Engineer: A tyrosine stands out as the only aromatic residue in this site on the Acinetobacter phage tail assembly protein, amid leucines and charged side chains. Our design against it is a 92-residue minibinder.

The target sequence is: MTIKKDYIQEEAGTNQITLSRAYGGIGEISMREPTVQDLLSAELQAKGKSDAEQEITMFANLCEITPDFIKSLGLKDYKRIQESYRLFTE

The starting binder is: SLEELEEILEDLRIKQERLIREIKAILKHELQNNPKLVKEVEKLENAKAFKAFYEKHKGLLSDEVQYIVKKKIERLMRVEKAMKAVIAAINS

This is the structural model for those sequences.
Amino acid sequence: MTIKKDYIQEEAGTNQITLSRAYGGIGEISMREPTVQDLLSAELQAKGKSDAEQEITMFANLCEITPDFIKSLGLKDYKRIQESYRLFTE
Amino acid sequence: SLEELEEILEDLRIKQERLIREIKAILKHELQNNPKLVKEVEKLENAKAFKAFYEKHKGLLSDEVQYIVKKKIERLMRVEKAMKAVIAAINS
Repeated sequence: MTIKKDYIQEEAGTNQITLSRAYGGIGEISMREPTVQDLLSAELQAKGKSDAEQEITMFANLCEITPDFIKSLGLKDYKRIQESYRLFTE
Repeated sequence: SLEELEEILEDLRIKQERLIREIKAILKHELQNNPKLVKEVEKLENAKAFKAFYEKHKGLLSDEVQYIVKKKIERLMRVEKAMKAVIAAINS
């Protein structure tokens, strides 16, 4: 049985996210804790872009990966990133 | 289907809660030297309340924060409008 959120492990102020499969040899993503500055920066970087592009930009910054890598993820794995962010902002 | 509508509504509630927390975090940080306003921010729970607060106090925010808070409130308005539409569809 898969335990809910078994794919996220909190570690020293980061969330380690296990992906359901590898993408170009990457099977794990590290998300750092968001700061107020991260929220401001993502909005400015995505100025004039869609709500979805703003969200992808923010996750790319927090995880230190490219927006294109995030766009390549299967929807299950994109939702894992969303859940990691939610856990930080609860 | 009703099940699909309820799933959509739950996703919207999660997005609403996220936006509220983000807007509160930004405003409390920007206004941290004004404890009375920080307490007022903590009580804000929807787009209408945030918009009223923003219009009244935006002169205390930097130009950058004004832009960002405005954008997030607009997003929150869109989420709340979508929630009302889904609730109406569920109840029809």

How do they meet?

Analyst: The structures and every effect on binding are computed predictions, with nothing measured. The binder's first helix lies against that tyrosine, target Tyr85, and reaches the target's Val36, Leu39 and Leu40. Its fourth helix covers target Leu40 and Leu44 and forms salt bridges with target Glu43 and Asp51.

Engineer: With the start as the current lead, the first candidate changes isoleucine 26 to tryptophan. That first-helix isoleucine rests on target Leu39 and Leu40. What happens?

Analyst: It scores far below the current lead. The binder adopts a different pose, with its Trp26 against the target's own Ile26 and Phe69. The large indole probably cannot fit where isoleucine meets the two leucines.

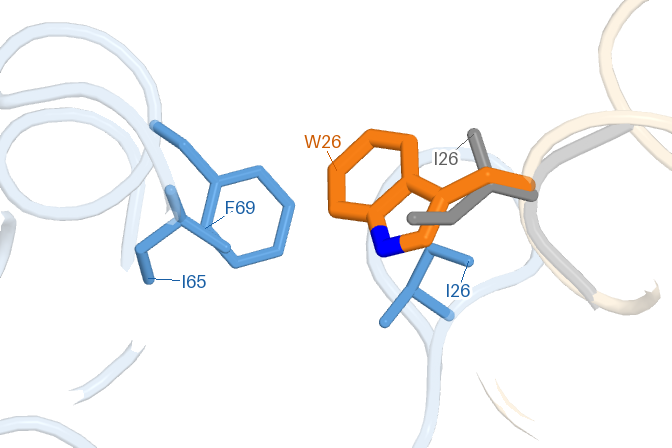
Isoleucine 26 to tryptophan near target Ile26, Ile65 and Phe69, with the old binder laid onto the new pose; the old side chain is gray, the new one orange and target residues blue. Each close-up shows one of several predicted models, with close polar atoms joined by dashes; the discussion ignores those that don't recur across predictions.

Engineer: What about lysine 15 to histidine with arginine 75 to lysine? Lys15 has no stable target contact, while Arg75, on the fourth helix, pairs with target Glu43 and Asp51.

Analyst: The pair is predicted to impair binding. Binder His15 finds no partner, and Lys75 still touches target Asp51 but forms neither salt bridge. Arginine's longer reach and broad charged tip may be needed to span both acids, though the two edits aren't separated.

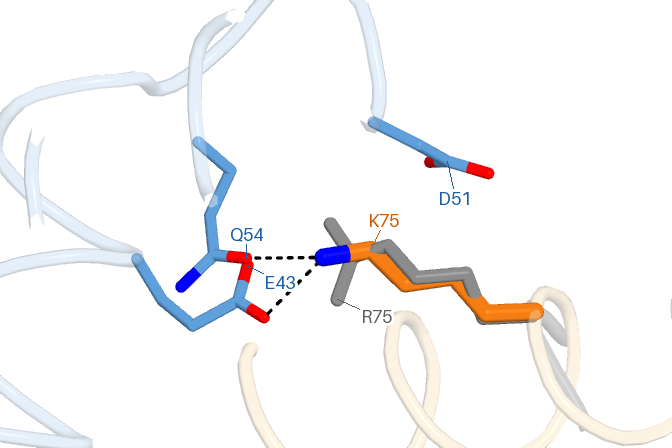
Arginine 75 to lysine, with target Glu43, Asp51 and Gln54.

Engineer: Binder Glu64, on the fourth helix, leans on target Leu44. How does glutamate 64 to phenylalanine fare?

Analyst: That candidate is a poorer predicted binder. The ring reaches both Leu40 and Leu44 of the target, but binder Ile68 loses its contact with Leu44. A bulky ring here may crowd out packing that already exists.

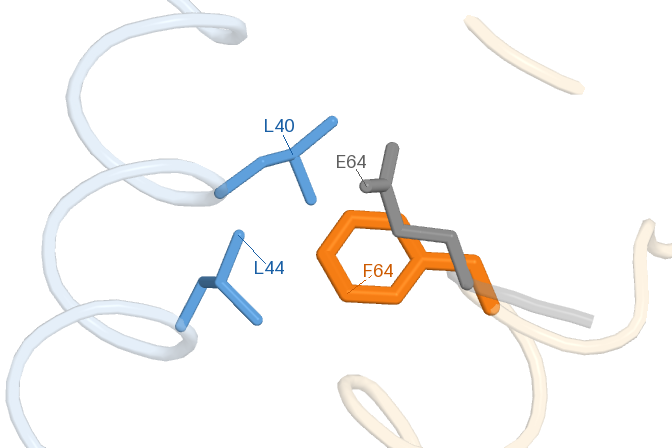
Glutamate 64 to phenylalanine, beside target Leu40 and Leu44.

Engineer: Take glutamate 22 to glycine with isoleucine 68 to lysine. From the first helix, Glu22 touches target Leu39 and hydrogen-bonds to Tyr85. From the fourth, Ile68 sits against target Leu40, Glu43 and Leu44.

Analyst: These edits are expected to reduce affinity sharply, and no reliable bound arrangement emerges. Glycine removes the hydrogen-bonding side chain and tends to loosen helices, while lysine brings a charge against leucines. Either could be responsible.

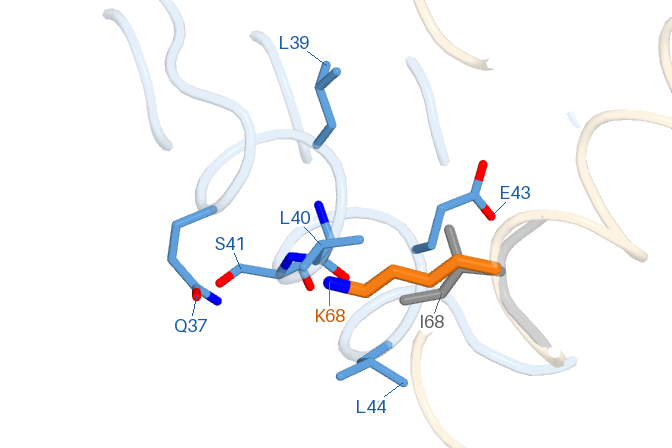
Isoleucine 68 to lysine, laid onto the earlier design's pose near target Leu40, Glu43 and Leu44.

Engineer: And arginine 18 to tryptophan with lysine 72 to tyrosine? First-helix Arg18 forms a salt bridge with target Glu55 and lies on Tyr85, and fourth-helix Lys72 pairs with target Glu43.

Analyst: This is a much poorer predicted binder. Binder Trp18 contacts target Gln82, Tyr85 and Arg86, while Tyr72 only grazes target Leu39, Glu43 and Gln54. Binder Lys71 now touches that glutamate. The new packing apparently fails to repay two lost salt bridges, but I can't divide the cost between the edits.

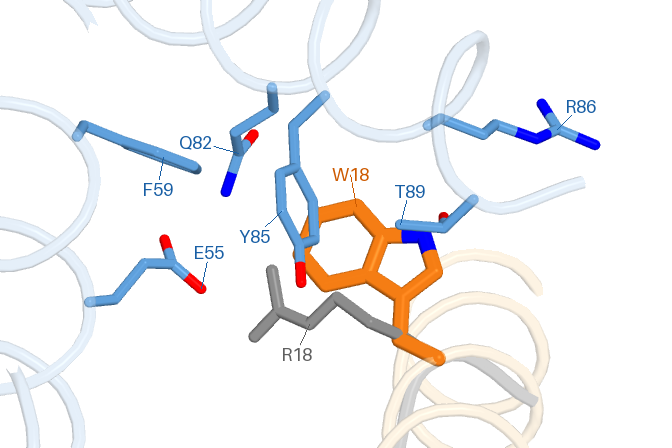
Arginine 18 to tryptophan, with target Glu55, Gln82, Tyr85 and Arg86.

Engineer: Suppose glutamate 22 to glycine comes with isoleucine 68 to arginine, again replacing the side chains that meet target Tyr85 and the leucines.

Analyst: It scores far below the current lead, and the binder's placement is too uncertain to read contacts from. Arginine, like lysine, may suit that hydrophobic patch badly. Both candidates share the glycine, however, so neither isolates the effect of a charge at binder position 68.

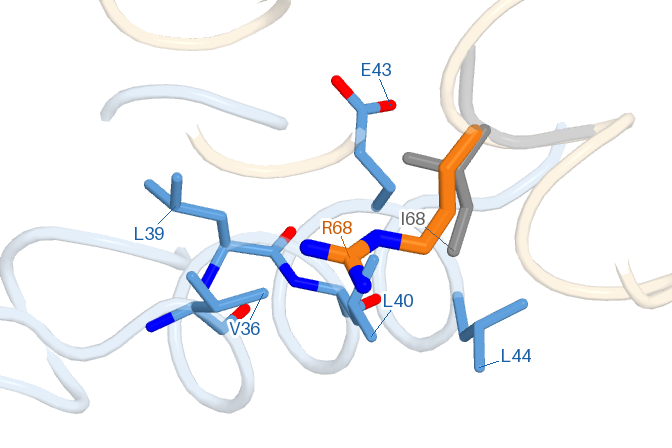
Isoleucine 68 to arginine, laid onto the earlier design's pose near target Leu39, Leu40, Glu43 and Leu44.

Engineer: Binder His29, late in the first helix, touches target Val36. What does histidine 29 to phenylalanine do?

Analyst: Predicted binding is about the same, so the current lead stays. Phenylalanine rests on the same valine, which suggests that either ring can supply this contact.

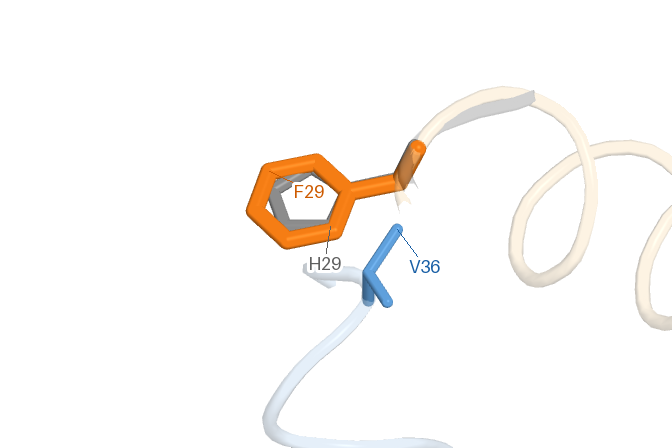
Histidine 29 to phenylalanine, next to target Val36.

Engineer: Consider arginine 21 to lysine with isoleucine 68 to methionine. First-helix Arg21 touches target Thr89 and Glu90 and hydrogen-bonds to the Thr89 backbone. Binder Ile68 covers target Leu40, Glu43 and Leu44.

Analyst: The candidate scores level with the current lead and isn't kept. Binder Lys21 retains the hydrogen bond but leaves target Glu90, and Met68 trades target Leu44 for Leu39. Nearby, target Leu40 loses binder Ile26 and gains binder Glu64. A flexible, uncharged side chain seems to be accommodated by small rearrangements.

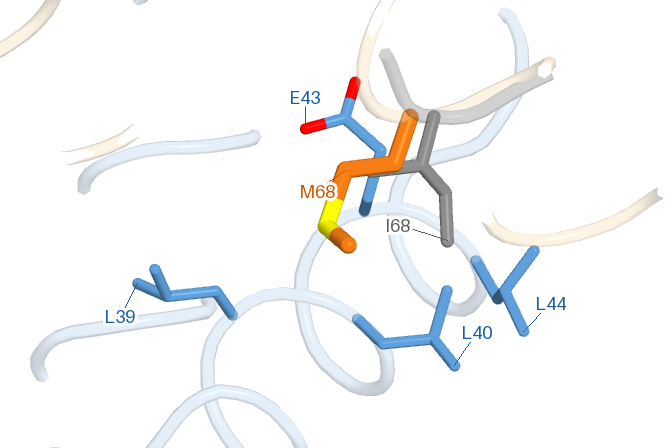
Isoleucine 68 to methionine, among target Leu39, Leu40, Glu43 and Leu44.

Engineer: How about lysine 15 to isoleucine with tyrosine 67 to arginine? Lys15 has no regular partner, and Tyr67, on the fourth helix, lies across target Leu44 and Lys47.

Analyst: Together they are expected to reduce affinity. Binder Ile15 remains unengaged, and Arg67 puts a positive charge near target Lys47. Binder Lys71 gains salt bridges to target Glu43 and Asp51, but binder Arg75 loses its bridge to Glu43, and binder Ile68 comes off target Leu44. Charge repulsion and the missing ring are plausible causes.

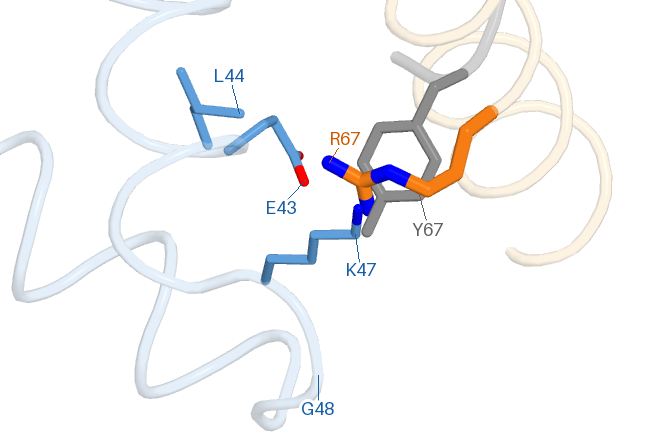
Tyrosine 67 to arginine, with target Glu43, Leu44 and Lys47.

Engineer: And tyrosine 67 to isoleucine alone, replacing that same ring over target Leu44 and Lys47?

Analyst: That edit is predicted to impair binding. Binder Ile67 makes no lasting target contact, although binder Lys71 picks up a salt bridge with target Glu43. Isoleucine is probably too short to cover what tyrosine covers, so being hydrophobic isn't enough here.

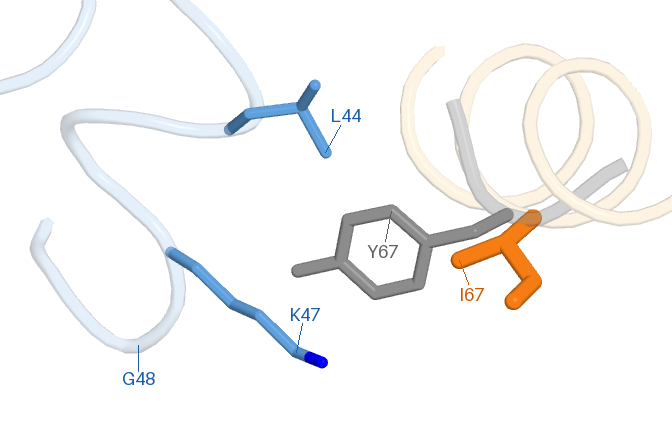
Tyrosine 67 to isoleucine, with target Leu44, Lys47 and Gly48.

Engineer: What follows from glutamate 22 to tyrosine? The glutamate touches target Leu39 and hydrogen-bonds to Tyr85.

Analyst: A far poorer predicted binder follows, with no dependable pose. This single edit shows that position 22 is sensitive in itself. The likely reason is that a large ring cannot reproduce the carboxylate's hydrogen bond in the space available.

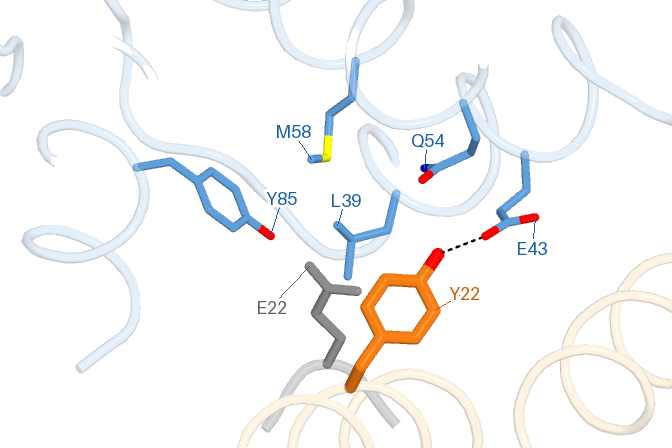
Glutamate 22 to tyrosine, near target Leu39, Met58 and Tyr85.

Engineer: Now isoleucine 68 to valine, at the position facing target Leu40, Glu43 and Leu44. How does it compare?

Analyst: It scores above the current lead and takes its place. Valine keeps all three contacts, and binder Val65 now reaches target Leu40. Removing one carbon while staying hydrophobic may let the fourth helix settle more snugly.

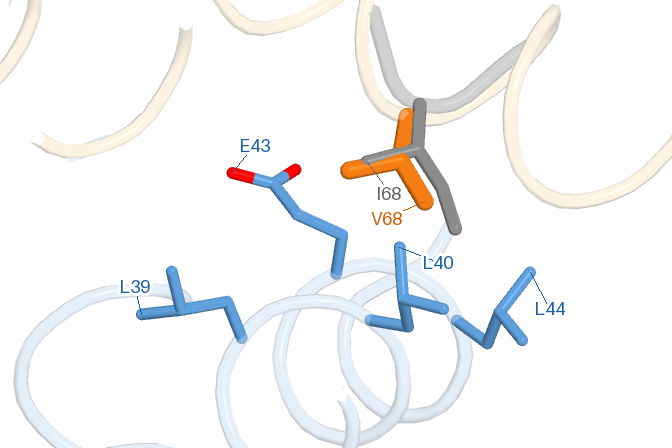
Isoleucine 68 to valine, among target Leu39, Leu40, Glu43 and Leu44.

Engineer: On that background come arginine 18 to valine and glutamate 64 to isoleucine. Arg18 touches target Tyr85 and pairs with Glu55, while binder Glu64 rests on target Leu44.

Analyst: The combination is expected to enhance affinity, and both edits join Val68 in the current lead. Binder Val18 lies against target Tyr85 and Arg86, and Ile64 against target Leu40. Binder Lys15 takes over the salt bridge to target Glu55, and binder Ile14 meets target Arg86. On the other side, binder Arg21 comes near that like-charged arginine, and Val68 loses target Leu44. Compact hydrophobic packing probably outweighs those costs, though neither edit can be credited alone.

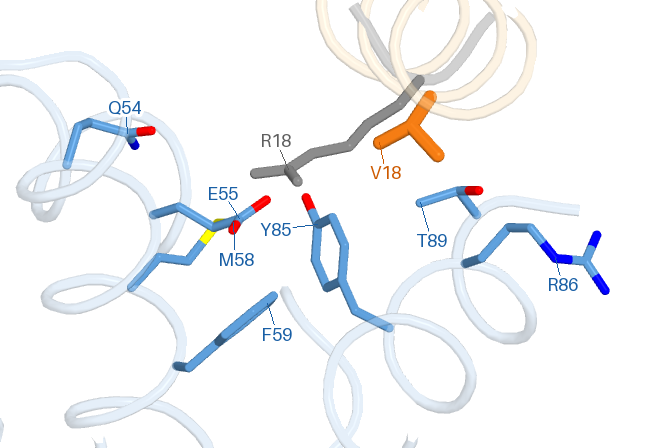
Arginine 18 to valine, with target Glu55, Tyr85 and Arg86.

Engineer: Binder Gln32 sits in a loop without a persistent target contact. What about glutamine 32 to lysine?

Analyst: Expected affinity hardly changes, and the edit is left behind. Lysine finds no steady partner either, presumably because the loop lies too far from the target.

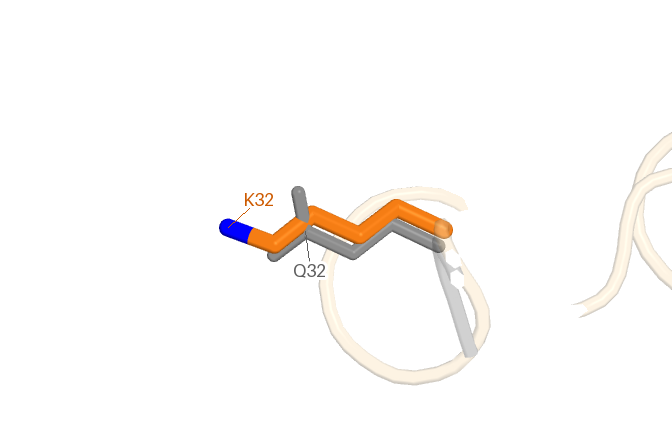
Glutamine 32 to lysine, with no target residue close enough to draw.

Engineer: Then histidine 29 to arginine with serine 92 to glutamine? His29 touches target Val36, and Ser92, at the binder's tail, holds no contact.

Analyst: The candidate is an equivalent predicted binder, so the current lead stands. Binder Arg29 stays on target Val36, which binder Ile26 now also touches, and Gln92 remains free. The carbon stretch of arginine can probably stand in for the ring.

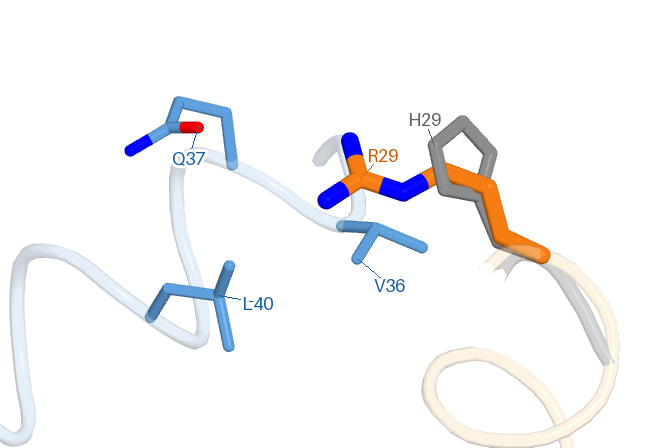
Histidine 29 to arginine, near target Val36, Gln37 and Leu40.

Engineer: In the first helix, take arginine 21 to glycine with alanine 25 to histidine. Arg21 lies on target Thr89 and Glu90, close to Arg86, and binder Ala25 just brushes target Val36.

Analyst: This scores about even with the current lead, and neither edit is carried forward. Binder Gly21 scarcely reaches target Thr89, but His25 settles against it. Binder Glu17 gains a salt bridge with target Arg86, while binder Lys15 loses its bridge to target Glu55. The gains and losses may simply cancel.

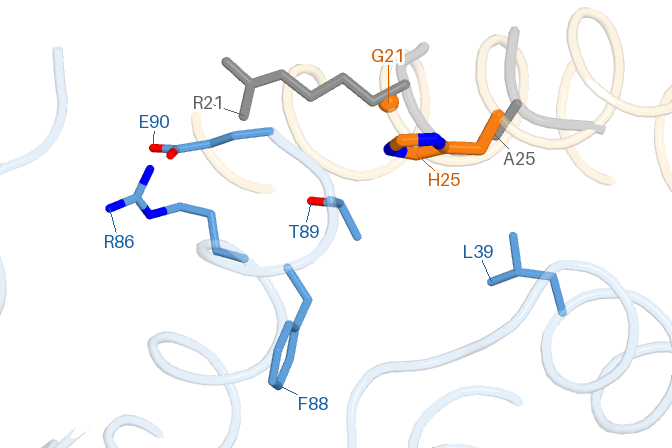
Arginine 21 to glycine and alanine 25 to histidine, with target Arg86, Thr89 and Glu90.

Engineer: What of glutamate 22 to arginine with tyrosine 67 to glutamine? Glu22 touches target Leu39 and Tyr85, hydrogen-bonding to the latter, and Tyr67 covers target Leu44 and Lys47.

Analyst: They are predicted to impair binding severely, leaving no trustworthy pose. One edit reverses the charge beside target Tyr85, and the other removes the ring from target Leu44. Both positions are sensitive to single edits, so both may contribute.

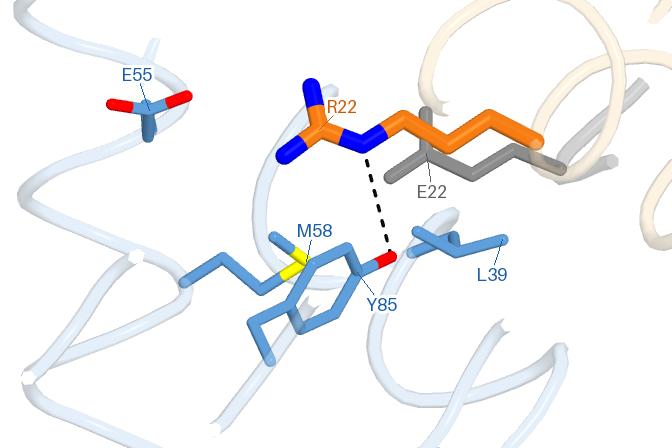
Glutamate 22 to arginine, near target Leu39, Glu55, Met58 and Tyr85.

Engineer: Binder Arg78, on the fourth helix, forms a salt bridge with target Asp51. How does arginine 78 to glutamate fare?

Analyst: It leaves predicted binding essentially unchanged and isn't adopted. Glu78 has no stable target contact, and the bridge from binder Lys15 to target Glu55 also disappears. The contacts don't explain why this costs so little, though binder Arg75 may be partner enough for target Asp51.

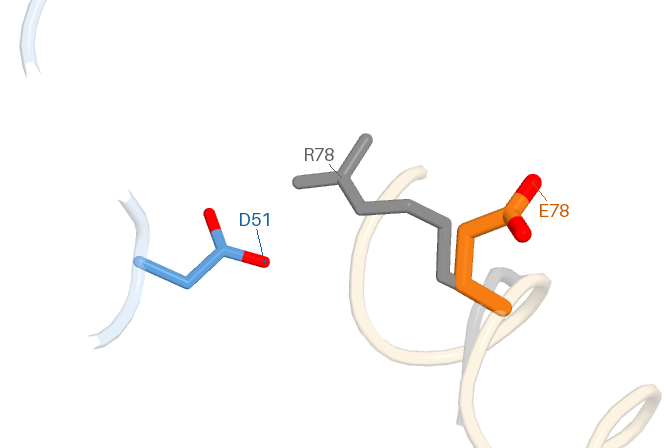
Arginine 78 to glutamate, with target Asp51.

Engineer: And histidine 29 to isoleucine, where the histidine meets target Val36?

Analyst: It scores alongside the current lead, which stays. Isoleucine touches the same valine, as phenylalanine and arginine do, so this contact seems to ask for little more than some carbon surface.

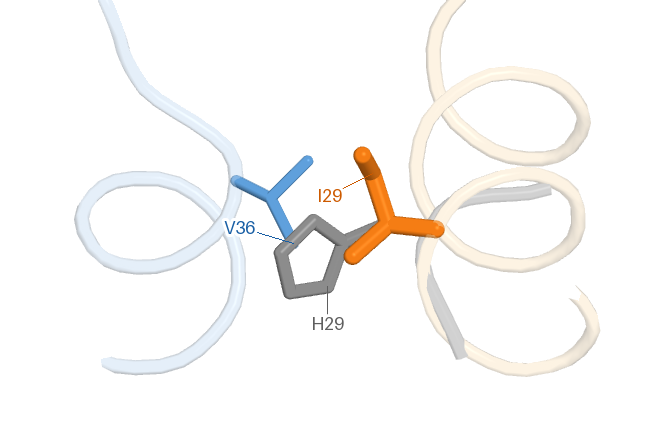
Histidine 29 to isoleucine, next to target Val36.

Engineer: Which design comes out best overall?

Analyst: The one combining isoleucine 68 to valine, arginine 18 to valine and glutamate 64 to isoleucine. It is a far better predicted binder than the start, and its interface is modelled with confidence.

Its sequence is: SLEELEEILEDLRIKQEVLIREIKAILKHELQNNPKLVKEVEKLENAKAFKAFYEKHKGLLSDIVQYVVKKKIERLMRVEKAMKAVIAAINS

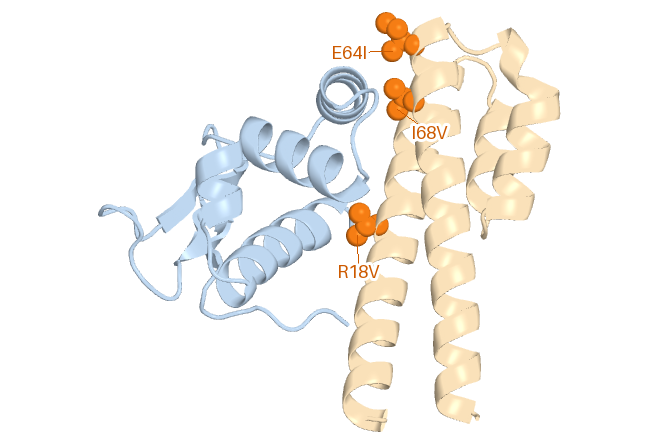
The whole final complex, with the target pale blue, the binder pale orange and side chains that differ from the start as orange spheres.

Engineer: So what does this target want from a binder?

Analyst: The predictions favor compact hydrophobic side chains on two helices. Binder Ile26, Ile64, Val65 and Val68 gather around target Leu40, and binder Val18 meets target Tyr85 and Arg86, although Val18 and Ile64 are supported only as a pair. They also favor keeping binder Glu22 for its hydrogen bond to target Tyr85, and binder Tyr67 for its reach across target Leu44 and Lys47. Binder Lys72 and Arg75 appear worth keeping opposite target Glu43 and Asp51, on the evidence of paired edits. Binder positions 21, 29 and 78 tolerate the changes seen here.

The predictions disfavor large aromatic rings at binder positions 26 and 64, and every replacement seen for Glu22 or Tyr67. A positive charge at position 68 is also suspect, though it never appears alone. Around the target's leucines, a close fit seems to count for more than added bulk.